# Designing a minibinder for an autotransporter protein

The target is an autotransporter outer membrane beta-barrel domain-containing protein from Enterobacterales.

Target sequence: GTNEFGTLVATNSVLNNGTIIAANGTVTDPVQTTTFNNVGTFTHAGVLTMANGRAGDITVINGDYVGKDGSLWLDTVLDDDSATTDKLVINGNTSGNTRVRGDNLGGTGAQTLNGIELIQVNGLSDGEFVKSGRIVAGAYDYSLVRGVGSNTTNWYLTSGLSPLDP

Starting binder: NYFMVAFDPSNPDADDEGEPPSVSWIDEDGNTVRIAYDAETETVTARVYDEDGNLLRELEFEESRDGDYVIVRLRYDQ

The predicted pose of the binder on its target:
């Protein structure tokens, strides 16, 4: 099923100073979309996690996002651009700072071209998302960076060869 | 449908001011829903407050443990 705040209409704010577990269920359940509707502003100082051993879950925030040094935990099967991954979609403006923890669910790694989209920002993208540790699979290190061209508002994992593995 | 939050009892403060960890939002009636963990009493609360901060009701929730975390499951349509 889907965890939606759609029935919690007219929220003008969400303050997360704890841990929100989006995309609940087990690893054998279908991937889920969790939606925060009519948020106004989602203020994030705690943890927002989709990390449940299942990649492909999506959290959608229909409102503005303010990072207050909170953390985002995502599962990805690390590979090329087509990798299955959890994703955060923000249909609003971003500001502030957010730490990102990306976990590899057994992906073997590959060279990316445009990258694996982790965070889509459909408004002004003044917020920064910074990985909070190494993200590695096989011979590949992944960096969290903004996209290029028309994708500069969004955030991608892009791979390079590990410096210690020639 | 359930809304799930977690709290780490070994890290009882969520911010620099020493405030207990919490998740809150404004519901469709304009009231504040707040889920919080108080490490001193080892108590989870799920409460609804009006615009003036008066307690209107306590929400039912299921509590469990996952490792060191306290897991709270709450029906969001109460």
């Amino acid at each position: 099923g889907t965890n939606e705040f759609g029935t919690l209409v007219a929220t003008n704010s969400v303050l997360n100073n704890g841990t929100i577990i989006a995309a609940n269920g087990t690893v054998t359940d279908p991937v889920q979309t969790t939606t925060f509707n009519n948020v106004g502003t989602f203020t994030h100082a705690g943890v927002l996690t989709m990390a449940n051993g299942r990649a492909g879950d999506i959290t959608v925030i229909n409102g503005d996002y303010v990072g207050k040094d909170g953390s985002l935990w995502l599962d990805t099967v690390l590979d090329d651009d087509s990798a299955t991954t959890d994703k955060l979609v923000i249909n609003g403006n971003t500001s502030g700072n957010t730490r990102v923890r990306g976990d590899n669910l057994g992906g073997t790694g590959a060279q990316t071209l445009n990258g694996i989209e982790l965070i889509q920002v459909n408004g002004l993208s003044d917020g920064e998302f910074v990985k909070s540790g190494r993200i590695v699979a096989g011979a590949y290190d992944y960096s969290l960076v903004r996209g290029v061209g028309s994708n500069t508002t969004n955030w991608y994992l892009t791979s390079g060869l590990s410096p210690l593995d020639p | 449908n359930y809304f799930m939050v977690a709290f780490d009892p070994s890290n009882p403060d969520a911010d620099d001011e020493g405030e207990p960890p919490s998740v809150s939002w404004i519901d469709e009636d304009g009231n504040t829903v707040r889920i919080a963990y108080d490490a001193e009493t080892e108590t989870v609360t799920a409460r609804v407050y009006d615009e003036d901060g008066n307690l209107l009701r306590e929400l039912e929730f299921e509590e469990s443990r996952d490792g060191d975390y306290v897991i709270v499951r709450l029906r969001y349509d109460q």

Every structure and binding outcome here is a computed prediction rather than a laboratory measurement.

## Met4Asn/Val5Leu

Problem: The starting binder is our template, the best design so far. How do these substitutions in its first strand fare?

Solution: The variant is far inferior by the score. Met4 had packed against target Ile21 and Asn24, and Val5 against target Thr19 and Ile20. Now no reliable complex is predicted, perhaps because polar asparagine covers Ile21 poorly or leucine crowds its neighbours.

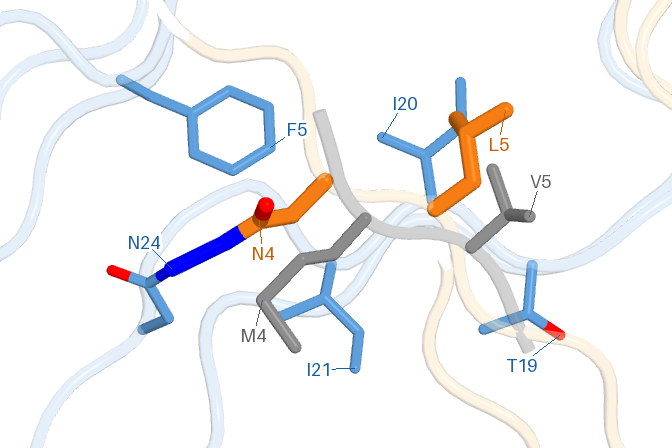
Met4Asn/Val5Leu near target Thr19, Ile20, Ile21 and Asn24, with old side chains gray, new ones orange and target residues blue. In every panel, a dashed line is a polar contact in that particular model; only those that persist from model to model count as bonds in the text.

## Tyr69Trp

Problem: What does a larger ring do in the binder's seventh strand?

Solution: Tyr69Trp is superior by the score and joins the template. Tyrosine only grazed target Trp73, whereas tryptophan packs against both it and target Thr19, probably thanks to its broader surface. Binder Trp25 loses its packing with target Thr11.

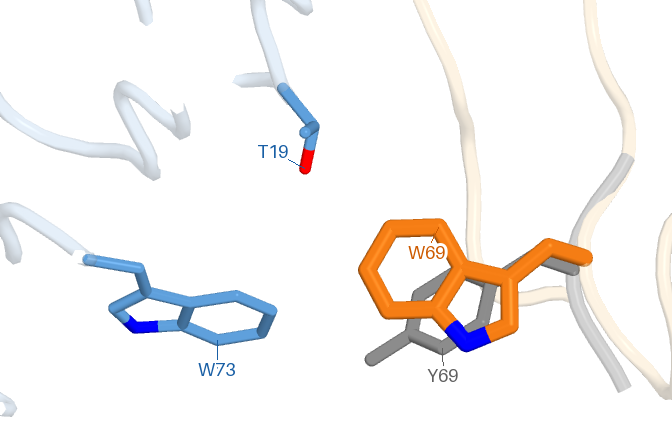
Tyr69Trp beside target Thr19 and Trp73.

## Glu19Arg/Glu28Ile/Trp69Tyr

Problem: What if two loop glutamates change and tyrosine returns?

Solution: By the score, this is far inferior. Arg19 gains a backbone hydrogen bond to target Asn17, but position 28 leaves target Ala10, and Tyr69 only skims target Thr19 and Trp73. Undoing the previous gain probably contributes.

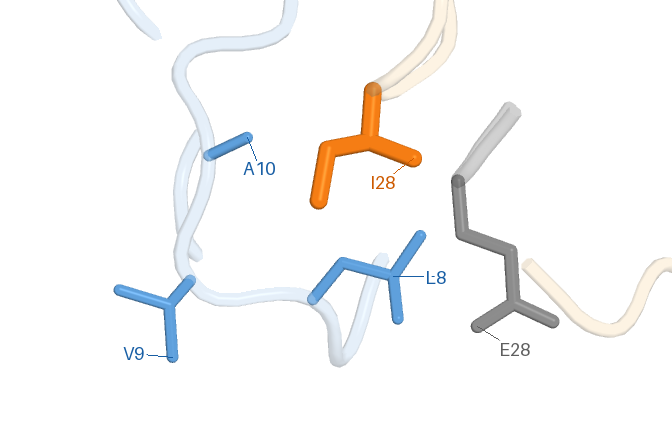
Glu28Ile near target Leu8, Val9 and Ala10.

## Ala6Met/Asp15Asn/Ser22Pro

Problem: How does methionine in the first strand combine with two loop substitutions?

Solution: The combination scores as far inferior. Ala6 had packed against target Thr19 and Ile21, Asp15 against target Asn17, and Ser22 had made backbone hydrogen bonds with target Asn17 and Gly18. The variant cannot be placed reliably. Methionine may be too large, and proline has no backbone NH to donate.

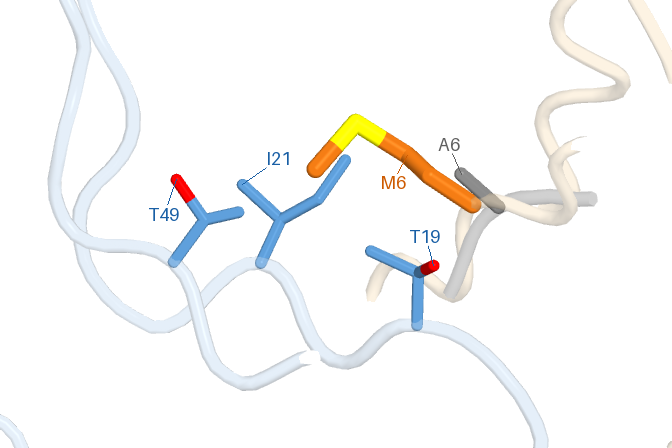
Ala6Met overlaid on the template's pose, near target Thr19, Ile21 and Thr49.

## Ala6Gly/Ser22Ala

Problem: What about smaller residues at positions 6 and 22?

Solution: These are inferior by the score. Both keep their backbone hydrogen bonds, but Gly6 lacks the methyl group that rested on target Thr19 and Ile21. That loss is a plausible cause, though Ser22Ala could contribute.

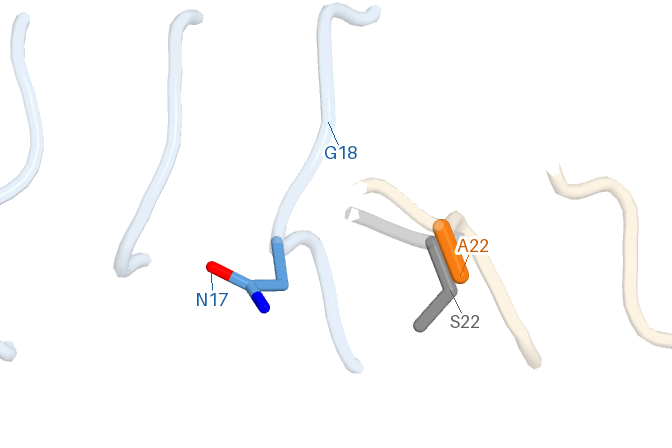
Ser22Ala beside target Asn17 and Gly18.

## Phe7Gln/Ile26Glu

Problem: What happens when two hydrophobic strand residues turn polar?

Solution: The score rates this variant inferior. Position 7 stays marginal, near target Gly18. Ile26 had packed against target Thr11 and Asn12; Glu26 hydrogen-bonds to Asn12 and pairs with the backbones of target Thr11 and Ser13. Binder Asp27 and Glu28 also gain contacts with Thr11, so the contacts do not readily explain the decline.

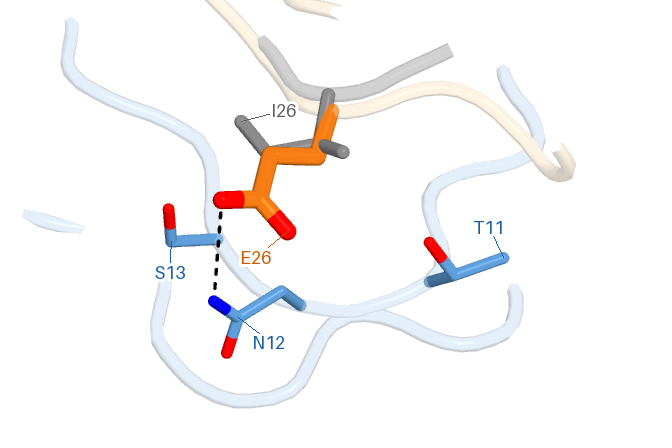
Ile26Glu alongside target Thr11, Asn12 and Ser13.

## Phe3Leu/Met4Ile/Ser22Gly

Problem: How do reshaped first-strand side chains work with a loop glycine?

Solution: Superior by the score, this variant becomes the template. Ile4 keeps methionine's contacts with target Ile21 and Asn24, and Gly22 adds a backbone hydrogen bond to target Asn17. Position 3 loses its packing with target Phe5, as does binder Trp69 with target Trp73. Isoleucine's preference for strands and glycine's flexibility may help, but neither is tested alone.

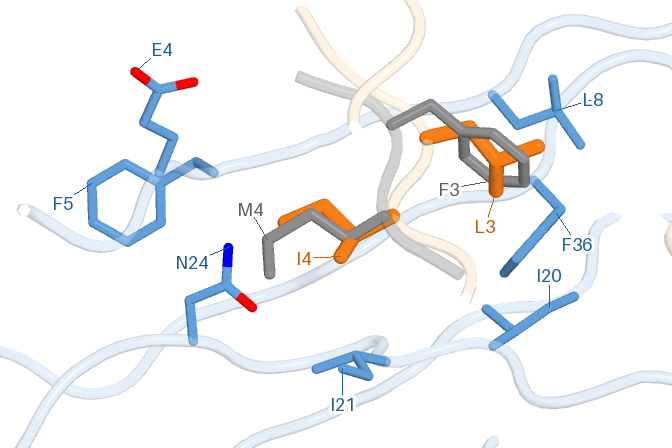
Phe3Leu/Met4Ile near target Phe5, Ile20, Ile21, Asn24 and Phe36.

## Trp25Leu/Asp27Thr

Problem: What follows from removing a ring and a charge from the second strand?

Solution: The result is far inferior by the score. Trp25 had spanned target Leu8, Ala10 and Val14, while leucine reaches only Val14. Position 27 loses its backbone hydrogen bond to target Thr11, and the binder shifts. This hydrophobic patch seems to need a broad side chain.

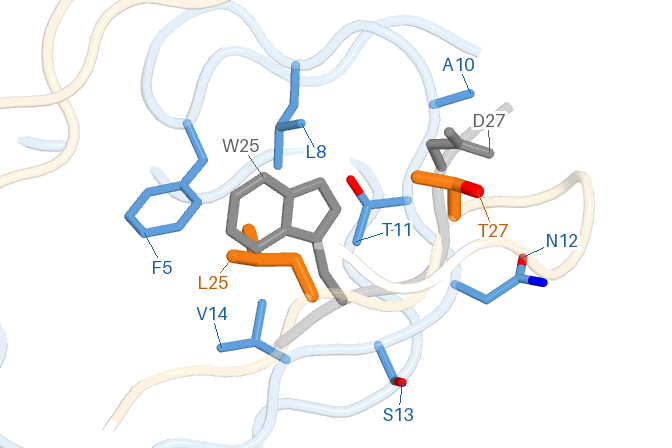
Trp25Leu/Asp27Thr near target Leu8, Ala10, Thr11 and Val14.

## Ile4Val/Ile26Leu

Problem: How do close relatives compare with these two isoleucines?

Solution: Together they score as inferior. The shorter Val4 holds target Ile21 but no longer packs against target Asn24. Leu26 loses backbone pairing with target Thr11 and Ser13 and packing with target Asn12. Reach may matter at position 4, and branching near the backbone at 26.

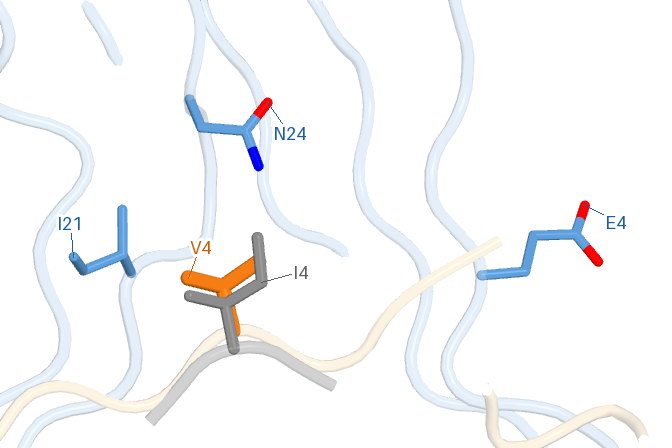
Ile4Val near target Glu4, Ile21 and Asn24.

## Ile4Leu/Pro21Gln/Arg34Tyr

Problem: What does leucine at position 4 do alongside two peripheral substitutions?

Solution: The score is essentially unchanged, so the template stays. Leu4 keeps target Ile21 and Asn24 and adds target Phe5, while binder Gly22 loses its extra bond to target Asn17. These effects may cancel. Positions 21 and 34 have little target contact before or after.

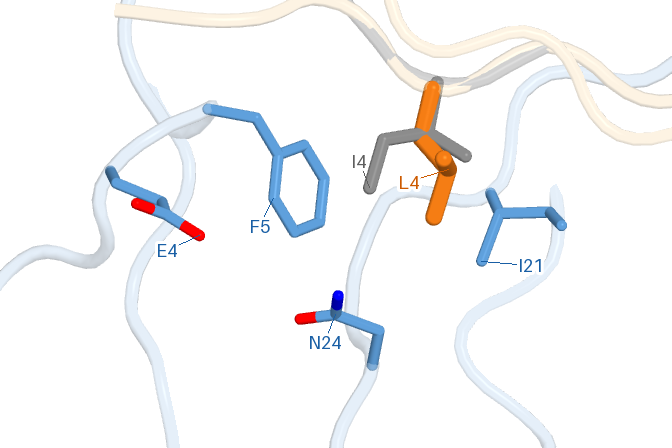
Ile4Leu near target Phe5, Ile21 and Asn24.

## Asp15Asn/Asp27Asn/Arg73Leu

Problem: What comes of neutralizing three binder charges?

Solution: This variant proves far inferior by the score. Unlike arginine, binder Leu73 packs against target Thr2 and pairs with the backbones of target Asn3 and Phe5. The binder moves, gaining packing with target Phe5 and Ile20 but losing the bond from position 27 to target Thr11. Position 15 remains peripheral. The new contacts may come at the expense of a better alignment.

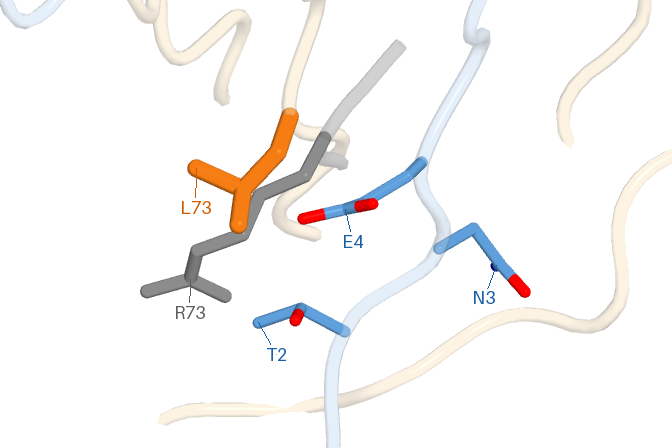
Arg73Leu beside target Thr2, Asn3 and Glu4.

## Val23Leu/Ile26Leu/Trp69Leu

Problem: How does leucine serve at three hydrophobic contact positions?

Solution: By the score, the trio is far inferior. Val23, Ile26 and Trp69 had rested on target Ile20, Asn12 and Thr19, respectively, and now no dependable binding arrangement emerges. Shape apparently matters as well as hydrophobicity.

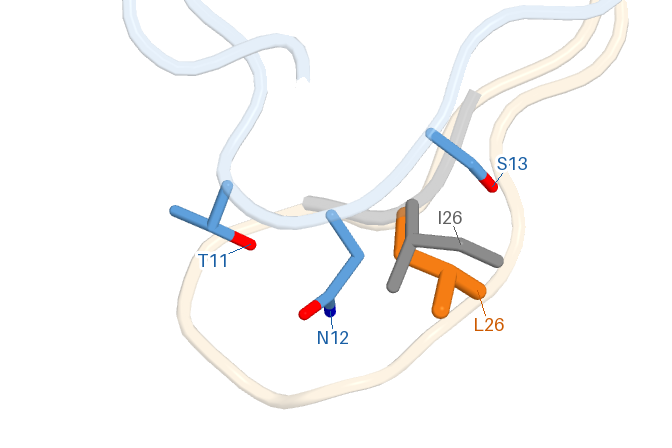
Ile26Leu near target Thr11, Asn12 and Ser13.

## Glu28Gln

Problem: Does this loop's charge matter?

Solution: Glu28Gln scores about level with the template and is not kept. Glutamate brushed target Thr11, and glutamine brushes target Val9 and Ala10, suggesting that the charge contributes little.

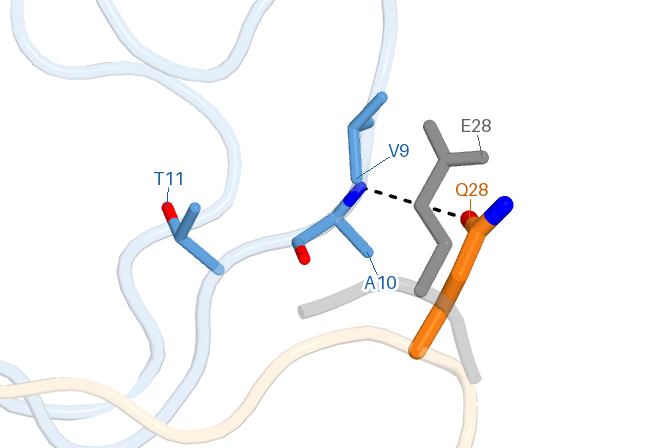
Glu28Gln near target Val9, Ala10 and Thr11.

## Thr43Ser/Val44Pro

Problem: What do substitutions in the fourth strand, away from the interface, do?

Solution: The pair is superior by the score and enters the template. Neither position has a consistent target contact before or after, so contacts cannot explain the gain. Proline restricts the backbone and might adjust the binder's own fold.

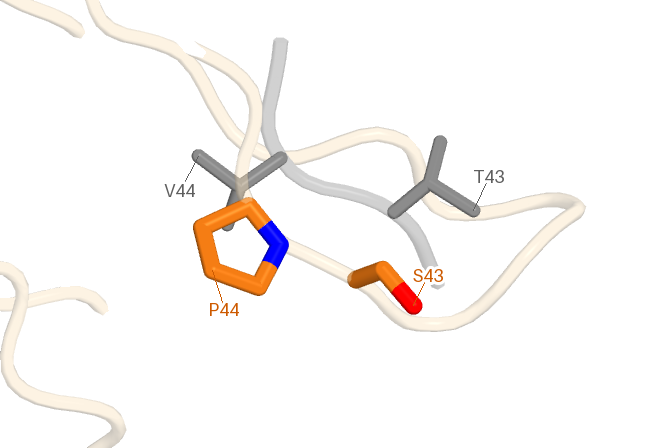
Thr43Ser/Val44Pro, with no target residue close enough to draw.

## Tyr2His/Glu19Phe

Problem: What changes with a smaller ring near the N-terminus and a new ring in a loop?

Solution: The score is comparable, and the template stands. His2 loses tyrosine's backbone hydrogen bond to target Asn3, while position 19 still only grazes target Asn17. That bond appears dispensable.

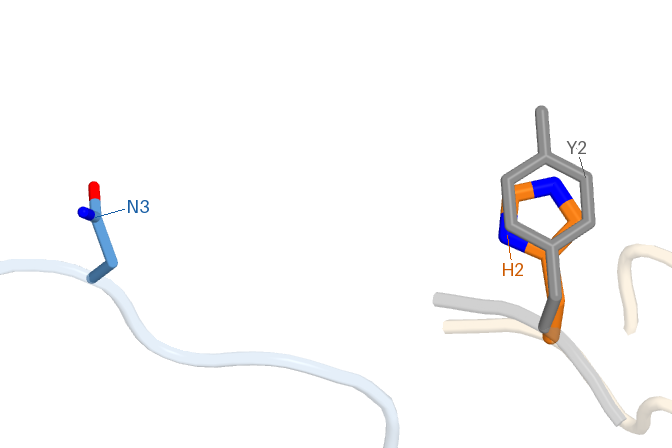
Tyr2His beside target Asn3.

## Ala6Tyr

Problem: How does an aromatic side chain fare at position 6?

Solution: Ala6Tyr is far inferior by the score. Alanine had paired with the backbone of target Thr19 and nestled against that residue and target Ile21. With tyrosine, no convincing complex is predicted. Together with the methionine and glycine variants, this suggests a space suited to a methyl group.

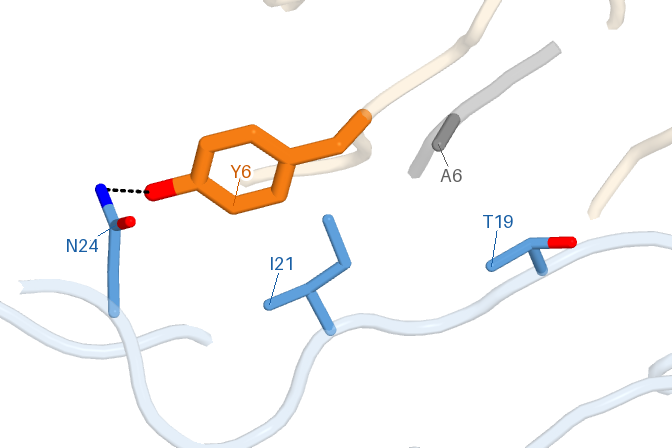
Ala6Tyr near target Thr19, Ile21 and Asn24.

## The resulting design

The best design carries Phe3Leu/Met4Ile/Ser22Gly/Thr43Ser/Val44Pro/Tyr69Trp. It is far superior to the start by the score, and its interface is confidently predicted.

Final binder: NYLIVAFDPSNPDADDEGEPPGVSWIDEDGNTVRIAYDAETESPTARVYDEDGNLLRELEFEESRDGDWVIVRLRYDQ

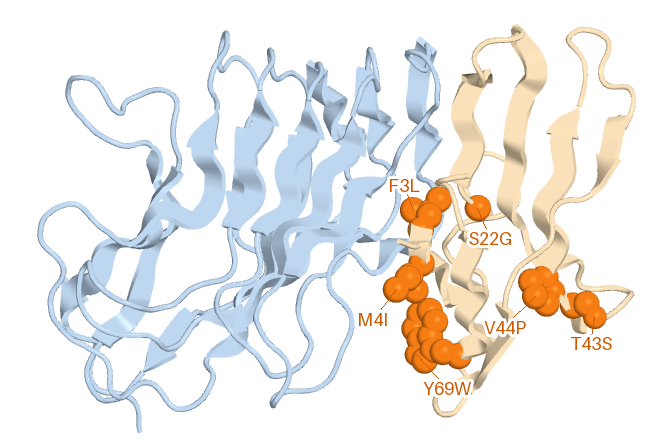
The final complex, with the target pale blue, the binder pale orange and side chains that differ from the start as orange spheres.

## What this target wants

The predictions favor backbone pairing along two stretches: binder positions 4 and 6 with target Ile21 and Thr19, and binder positions 22, 24 and 26 with the target segment from Asn12 to Gly18.

They favor alanine at binder position 6, and at 4 a hydrophobic residue, such as isoleucine or leucine, that reaches target Ile21 and Asn24. Flexible Gly22, beta-branched Val23 and Ile26, and broad Trp25 also appear suitable, though that evidence comes from combined substitutions. Tryptophan is favored over tyrosine at 69, even though it is not among the final design's main contacts.

The predictions argue against bulk or glycine at 6, proline at 22, and treating leucine as a universal hydrophobic replacement. They also discourage changes that shift the binder on the target, even when new contacts appear.